# Fitting a nanobody to Edwardsiella H-NS/StpA-binding protein 2

How should a binder cover a surface where greasy and charged side chains sit side by side? This largely helical site on Edwardsiella H-NS/StpA-binding protein 2 mixed isoleucines and aromatic rings with acids, lysines and an arginine. Burying hydrocarbon generally pays, while burying a charge without a partner is costly.

The target sequence: MSTIEFLHKFRKVNNSESLEKLFDHLNYSLHDEKEIINMYRAADHRRAELVSGGQLFDLGCVPKEIWHYVV

The starting nanobody (VHH): QVQLVESGGGSVQAGGSLRLSCAASGSTISSLSMAWFRQAPGKGREGVAVIGIKTYYADAVKGRFTISQDNAKNTLYLQMNSLKPEDTAMYYCAATNYPPAEKFLFKARAYDYWGQGTQVTVSS

A model of the two together, with the target as the first chain:
Amino acid sequence: MSTIEFLHKFRKVNNSESLEKLFDHLNYSLHDEKEIINMYRAADHRRAELVSGGQLFDLGCVPKEIWHYVV
Amino acid sequence: QVQLVESGGGSVQAGGSLRLSCAASGSTISSLSMAWFRQAPGKGREGVAVIGIKTYYADAVKGRFTISQDNAKNTLYLQMNSLKPEDTAMYYCAATNYPPAEKFLFKARAYDYWGQGTQVTVSS
Repeated sequence: MSTIEFLHKFRKVNNSESLEKLFDHLNYSLHDEKEIINMYRAADHRRAELVSGGQLFDLGCVPKEIWHYVV
Repeated sequence: QVQLVESGGGSVQAGGSLRLSCAASGSTISSLSMAWFRQAPGKGREGVAVIGIKTYYADAVKGRFTISQDNAKNTLYLQMNSLKPEDTAMYYCAATNYPPAEKFLFKARAYDYWGQGTQVTVSS
């Protein structure tokens, strides 16, 4: 599963609590290193969207200043 | 899209110093997480140093190597001091648009853009 496919899953939830539950489930169930990396990228992308009032960003287009509030 | 070109490699005696450069084009390095990796003959590619939101070093190079960047020149650097024969490797510049999670900082699969490498050889 790619980063964009994981991002579509994360975009089905709209608050941090639901996001972290889905993240924890995926983190438990995934075994492939590249899929885990892709999932972590998508989760951080969605965290950035939620801290930005739900604004959607294209993949790779999260503003640098937003990353200070996520990572 | 993003292109990376390394330079500054060469041969030095143990205890010597080298500075590697990585010129970037196609994106501003200040918007990227960037890293140096190295690969010795017969070994896997290993992470050396990462610069992004924070800076990280592999244990083997802490206190000897310094990663830095010059945003005006869009260039990443690796200052290598107190070089040892064990530092002999092909050194690669790598970059990604996504700050890697801490456990993936030194994983090559966390980086999307790669240079072709520059050779560093440290003799006894």

Nothing was measured in a lab: every structure and outcome was a computed prediction. A script chose the swaps, making each candidate from the best design so far, the incumbent. Residues are numbered sequentially along each chain, not by an antibody scheme, and CDR1 to CDR3 are the nanobody's binding loops.

1. The candidate p.Ile53Leu + p.Arg109Leu changed two loops. In CDR2, Ile53 lay against target His68 and Val71; in CDR3, Arg109 met target Lys34 through packing and a backbone hydrogen bond. The variant's predicted affinity increased, and it became the incumbent. Leu53 added target Trp67, while Leu109 lost the hydrogen bond but touched both Glu33 and Lys34 of the target. Better nonpolar coverage was a plausible reason, though neither swap could be credited alone.

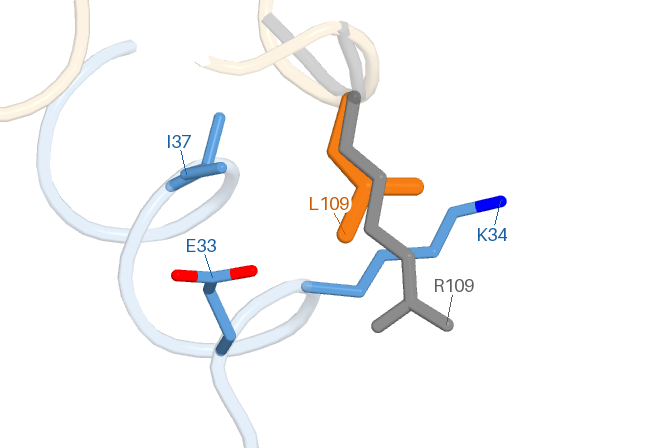
The p.Arg109Leu swap, with the old side chain gray, the new one orange, and target Glu33, Lys34 and Ile37 blue. In every panel, a dashed line is a polar contact in that particular model; the description keeps to bonds found in a majority of the models.

2. In CDR3, p.Leu109Ile + p.Tyr111Lys replaced the leucine on target Glu33 and Lys34 and a tyrosine that grazed target Arg41. The affinity prediction was a steep decline from the incumbent. Ile109 and its neighbor Ala110 picked up target Ile37, but Lys111 found no lasting partner, and binder Tyr98 lost its hydrogen bonds and its contact with target Leu59. Isoleucine's branching or the missing ring may have shifted the loop, or the lysine may have repelled Arg41.

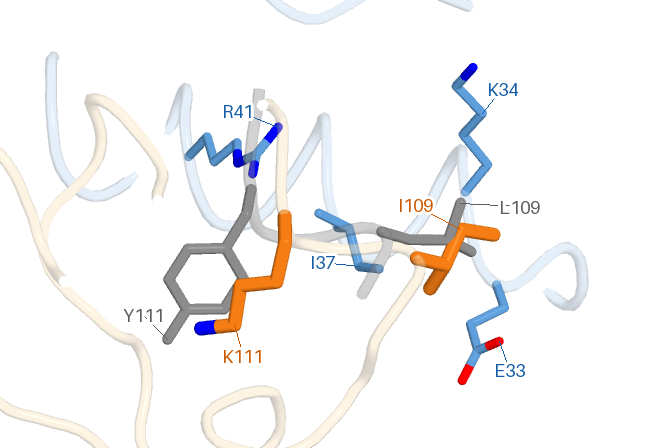
The p.Leu109Ile + p.Tyr111Lys swaps with target Glu33, Lys34, Ile37 and Arg41.

3. The swap p.Thr28Ser trimmed a methyl from a CDR1 residue with no persistent target contact. Against the incumbent, it was computed to be about equivalent. Ser28 also stayed clear, which probably explained the indifference. Elsewhere, binder Leu53 traded target His68 for Lys64, and binder Tyr98 lost its hydrogen bonds at no evident cost.

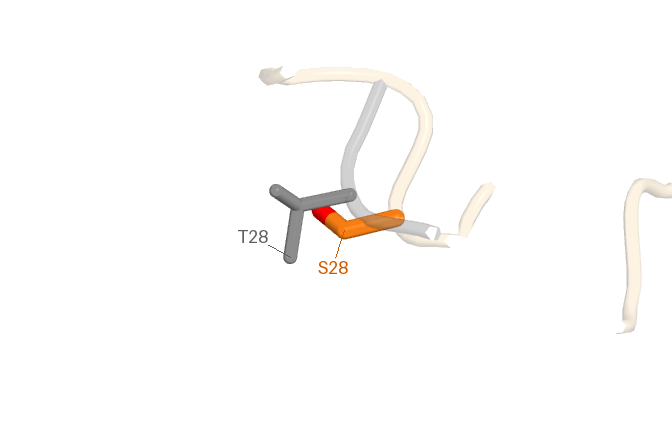
The p.Thr28Ser swap, with no target residue near enough to draw.

4. With p.Ala108Thr, a CDR3 alanine that had no regular partner on the target became larger and more polar. The variant's modelled affinity was maintained. Thr108 did not engage the target either, so the added atoms apparently had room but nothing to do. The incumbent stayed, as it did after every tie.

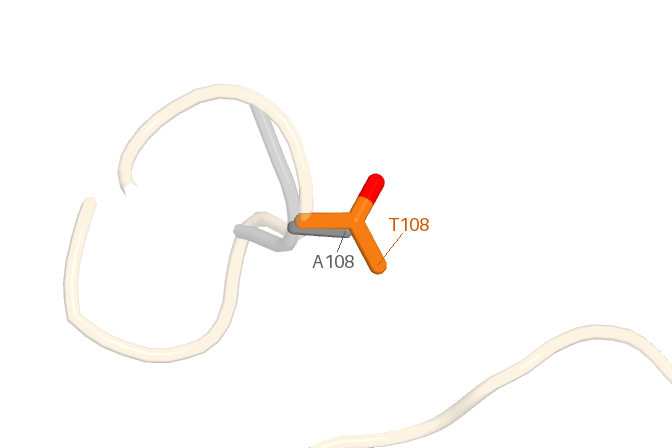
The p.Ala108Thr swap, with no target residue within drawing range.

5. The swap p.Phe104Leu removed a CDR3 ring that rested on target Ile36, Ile37 and Tyr40. The predicted effect on affinity was a large drop from the incumbent. No reliable bound arrangement emerged, so new contacts could not be read. Leucine is also hydrophobic, which suggested that this patch needed the ring's size or flat face.

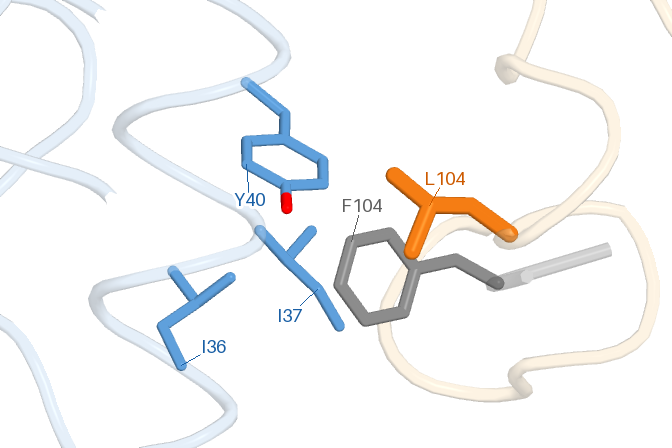
The p.Phe104Leu swap beside target Ile36, Ile37 and Tyr40.

6. At the same position, p.Phe104Trp enlarged the ring lying on target Ile36, Ile37 and Tyr40. Set against the incumbent, predicted binding came out level. Trp104 kept that patch and hydrogen-bonded to target Glu33, while binder Lys107 and Leu109 lost packing against target Glu33 and Lys34, respectively. Gains and losses may have cancelled.

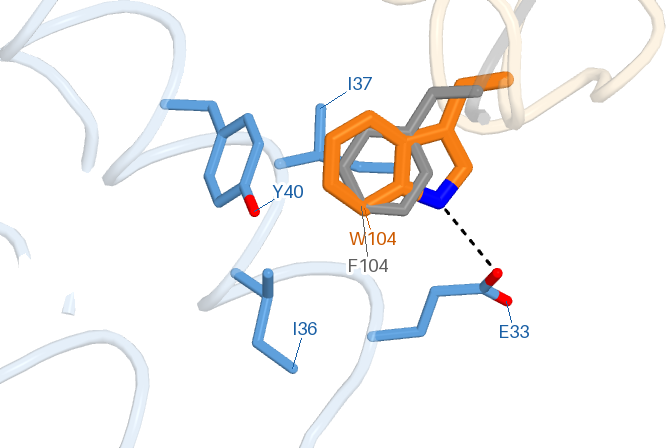
The p.Phe104Trp swap with target Glu33, Ile36, Ile37 and Tyr40.

7. The candidate p.Leu109Phe put a ring where the CDR3 leucine touched target Glu33 and Lys34. Its expected affinity fell sharply. The complex could not be modelled with confidence, leaving no contacts to explain the fall. One possibility was that a rigid ring fitted poorly where leucine and the original, flexible arginine had both found room.

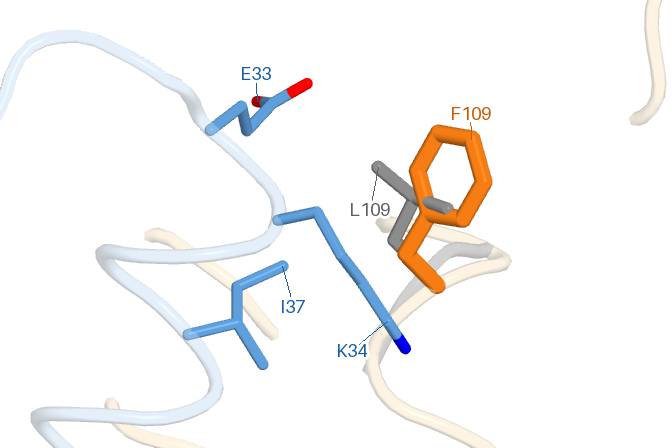
The p.Leu109Phe swap near target Glu33, Lys34 and Ile37.

8. In p.Ser30Arg + p.Asp112Phe, the outgoing CDR1 serine had a backbone hydrogen bond to target Lys64, and the CDR3 aspartate had a salt bridge to target Arg41. The affinity forecast was a major decline from the incumbent. Arg30 kept the backbone bond, but Phe112 merely leaned on Arg41, and binder Thr96 lost its hydrogen bond to that arginine. Binder Leu109 gained target Ile37 and a backbone bond to Arg41. The lost charge pairing seemed the likelier culprit, though it was not isolated.

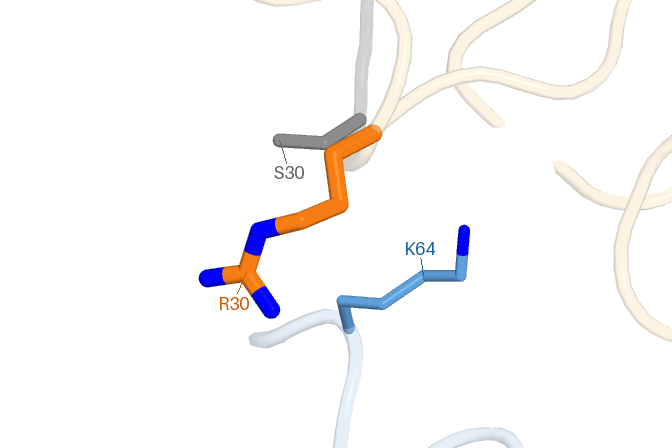
The p.Ser30Arg swap beside target Lys64.

9. Within CDR3, p.Ala101Asn + p.Lys107Leu replaced an alanine on target Tyr40 and a lysine salt-bridged to target Glu33. Compared with the incumbent, computed binding was worse. Asn101 left Tyr40 and hydrogen-bonded to target Asp44, while Leu107 only brushed Glu33. Binder Tyr98 lost its hydrogen bonds and exchanged target Leu59 for Thr3. The new contacts perhaps failed to repay the lost salt bridge and packing.

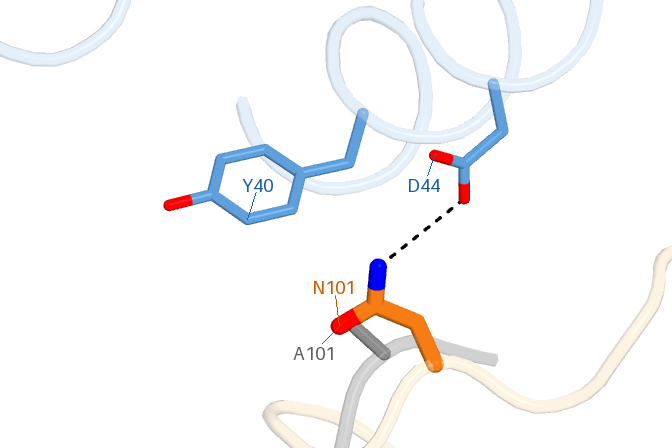
The p.Ala101Asn swap with target Tyr40 and Asp44.

10. The pair p.Leu53Tyr + p.Leu109Gln revisited the CDR2 leucine on target Trp67, His68 and Val71 and the CDR3 leucine on target Glu33 and Lys34. The variant's predicted affinity decreased. Tyr53 retained only Val71, and Gln109 kept only Lys34, adding a backbone bond there. Binder Thr96 and Tyr98 also lost contacts. Leucine's compact, nonpolar shape probably suited one or both positions better.

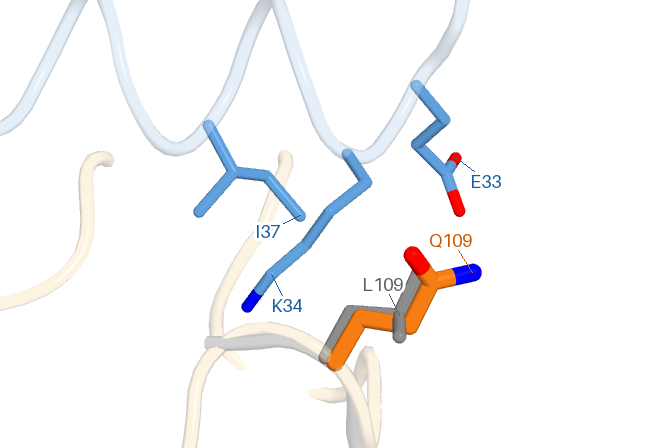
The p.Leu109Gln swap near target Glu33, Lys34 and Ile37.

11. The candidate p.Ser31Ile + p.Tyr98Lys changed a CDR1 serine that skimmed target Lys64 and a CDR3 tyrosine nestled among target Arg41, His45, Leu59, Gly60 and Trp67, with hydrogen bonds to His45 and the Gly60 backbone. The modelled result was a severe loss of affinity relative to the incumbent. No trustworthy placement was found. Replacing a ring with a positive charge beside Arg41 was a plausible cause, but Ile31 could have contributed.

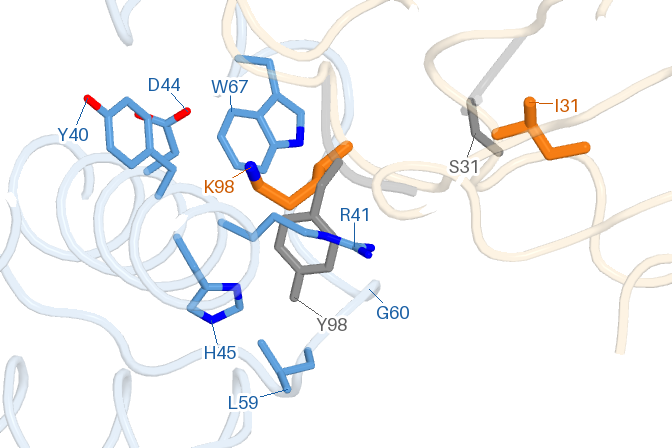
The p.Ser31Ile + p.Tyr98Lys swaps with target residues including Arg41, His45, Leu59, Gly60 and Trp67.

12. In CDR1, p.Ser30Thr added a methyl to the residue that shared a backbone hydrogen bond with target Lys64. Versus the incumbent, the prediction was essentially equal. Thr30 made the same bond, which presumably depended little on its side chain.

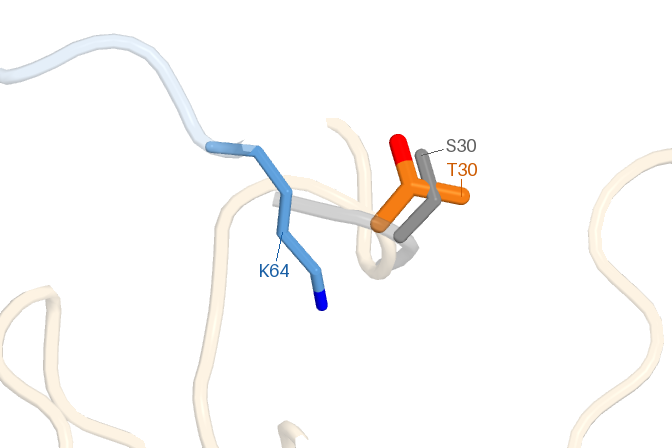
The p.Ser30Thr swap beside target Lys64.

13. The swap p.Tyr98Phe removed the hydroxyl from the CDR3 ring that hydrogen-bonded to target His45 and Gly60 and also touched target Arg41, Leu59 and Trp67. The variant's predicted affinity rose, making it the new incumbent. Phe98 kept its packing against Arg41, Leu59 and Gly60, but gave up the hydrogen bonds and the His45 and Trp67 contacts. Binder Leu53 exchanged target His68 for Lys64. Shorter contact lists did not explain a gain; perhaps the hydroxyl's bonds had never repaid the cost of stripping away its water.

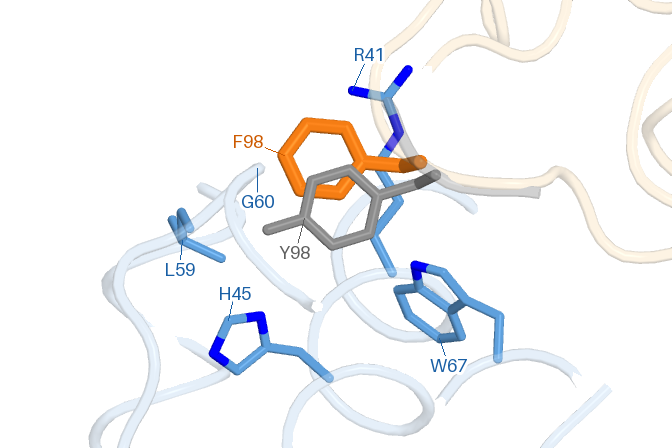
The p.Tyr98Phe swap among target Arg41, His45, Leu59, Gly60 and Trp67.

14. With p.Asp112Thr, the CDR3 acid paired with target Arg41 became a neutral, polar residue. The affinity prediction was a large decline from the new incumbent. Thr112 hardly reached Arg41, and binder Thr96 again lost its bond to it. This single swap pointed to the carboxylate itself, which may both have balanced the arginine's charge and held it in place for Thr96.

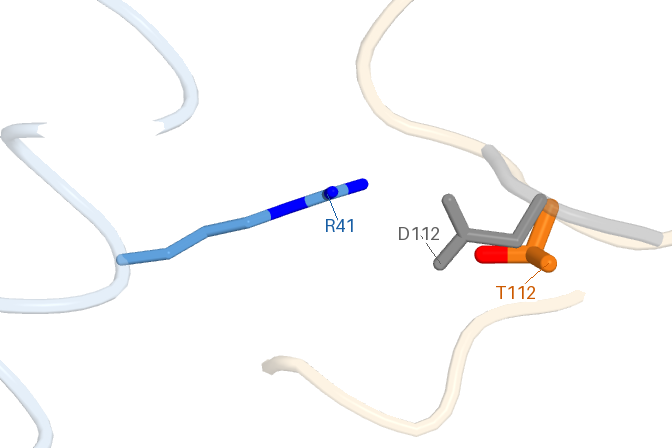
The p.Asp112Thr swap beside target Arg41.

15. The swap p.Ser30Ala took the hydroxyl off the CDR1 serine linked to target Lys64 by a backbone bond. Next to the incumbent, expected binding was about the same. Ala30 preserved the bond, supporting the idea that the main chain did the work here.

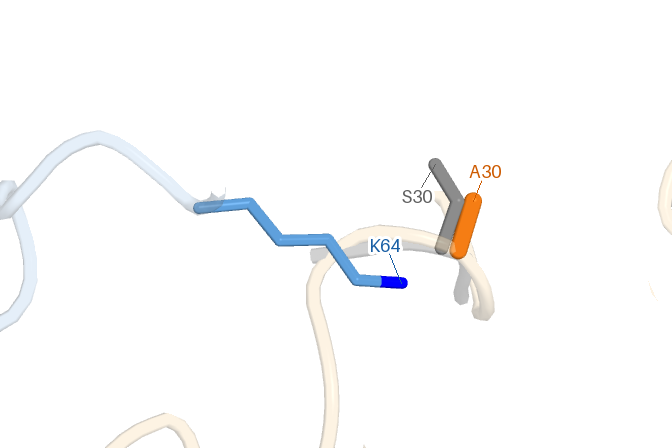
The p.Ser30Ala swap beside target Lys64.

16. The pair p.Ser30Lys + p.Ala110Pro altered CDR1 and CDR3 residues with backbone hydrogen bonds to target Lys64 and Arg41, respectively. The variant's computed affinity dropped steeply. Both bonds survived, and Pro110 and binder Leu109 gained target Ile37, but binder Thr96 let go of Arg41. Proline may have strained the loop, or Lys30 may have repelled Lys64; the contacts did not settle which.

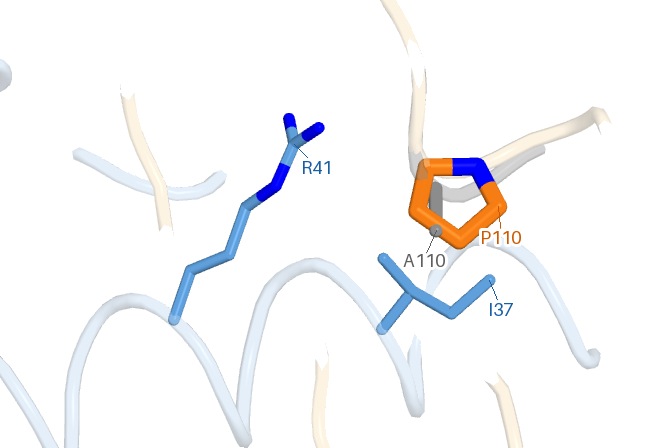
The p.Ala110Pro swap with target Ile37 and Arg41.

17. The candidate p.Phe104Val put a short, branched side chain in place of the CDR3 ring on target Ile36, Ile37 and Tyr40. The forecast was affinity far below the incumbent's. Val104 reached only Tyr40, and binder Ala101 lost its own contact with that tyrosine. Valine seemed too small to span the patch, consistent with tryptophan being tolerated here when leucine was not.

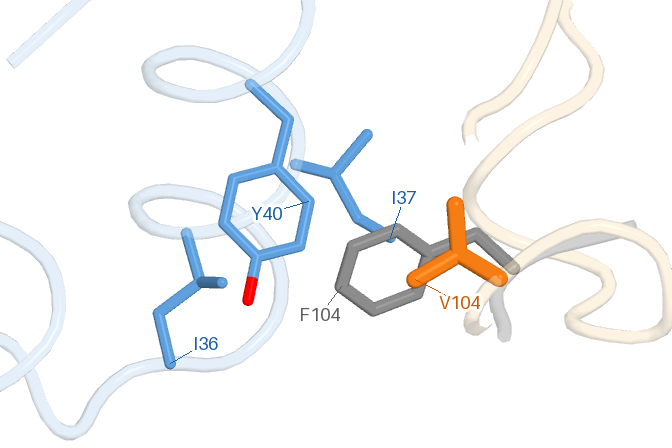
The p.Phe104Val swap near target Ile36, Ile37 and Tyr40.

18. In CDR3, p.Asn97Asp + p.Lys107Ser replaced an asparagine resting on target Gly60 and the lysine paired with target Glu33. Against the incumbent, predicted binding was weaker. Asp97 scarcely met Gly60, and Ser107 offered Glu33 a hydrogen bond instead of a salt bridge. Both candidates lacking Lys107 had declined, suggesting that its charge mattered, although each carried a second swap.

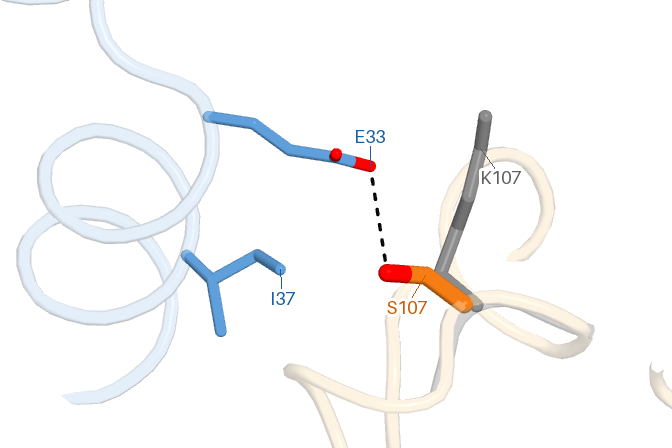
The p.Lys107Ser swap with target Glu33 and Ile37.

19. The combination p.Phe104Leu + p.Asp112Gly changed the CDR3 ring on target Ile36, Ile37 and Tyr40 and the acid bridged to target Arg41. The variant's expected affinity decreased greatly. It yielded no dependable model of the complex, but the result agreed with the earlier single swaps that removed either the ring or the acid.

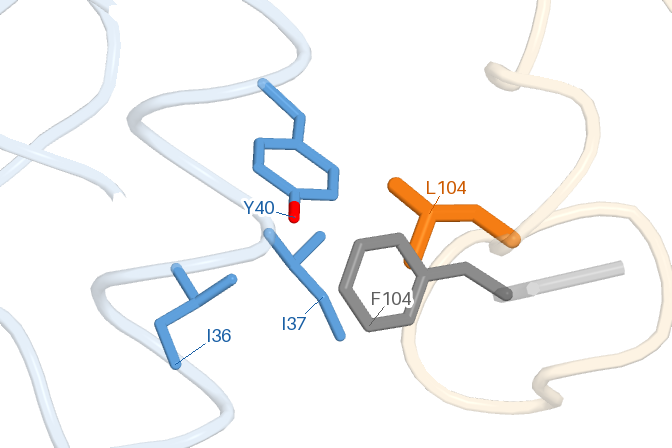
The p.Phe104Leu swap with target Ile36, Ile37 and Tyr40.

The best design overall was candidate 13, carrying p.Ile53Leu + p.Tyr98Phe + p.Arg109Leu. It was predicted to bind far better than the starting nanobody, with moderate confidence in its modelled interface.

Its sequence: QVQLVESGGGSVQAGGSLRLSCAASGSTISSLSMAWFRQAPGKGREGVAVIGLKTYYADAVKGRFTISQDNAKNTLYLQMNSLKPEDTAMYYCAATNFPPAEKFLFKALAYDYWGQGTQVTVSS

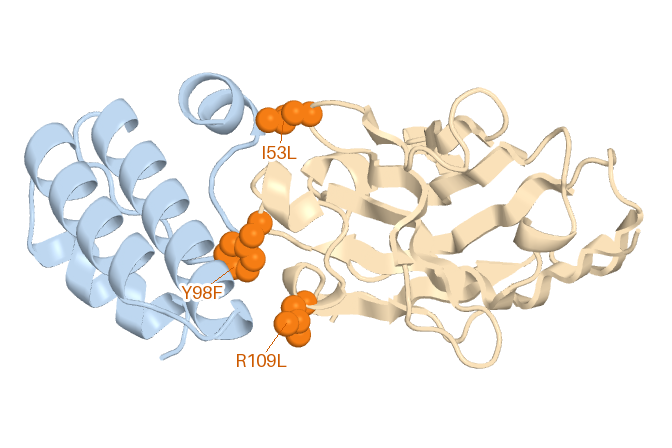
The whole final complex, with the target pale blue, the binder pale orange and the side chains changed from the start as orange spheres.

So what did this target want from a binder? The predictions favored an interface carried mainly by CDR3, with aromatic rings flanked by matched charges. Binder position 104 needed a ring, phenylalanine or tryptophan, across target Ile36, Ile37 and Tyr40. At binder position 98, phenylalanine was preferred to tyrosine against target Arg41, Leu59 and Gly60. Binder Asp112 supplied the negative charge for target Arg41, with hydrogen bonds from binder Thr96 and Ala110 in support. On evidence from paired swaps only, the predictions also favored binder Lys107 opposite target Glu33 and leucines at binder positions 53 and 109.

Small swaps at binder positions 28, 30 and 108 made little difference. The predictions argued against smaller aliphatic residues at 104, loss of the acid at 112 and phenylalanine at 109. Proline at 110 and positive charges at 30, 98 or 111 also warranted caution, though each appeared only alongside another swap.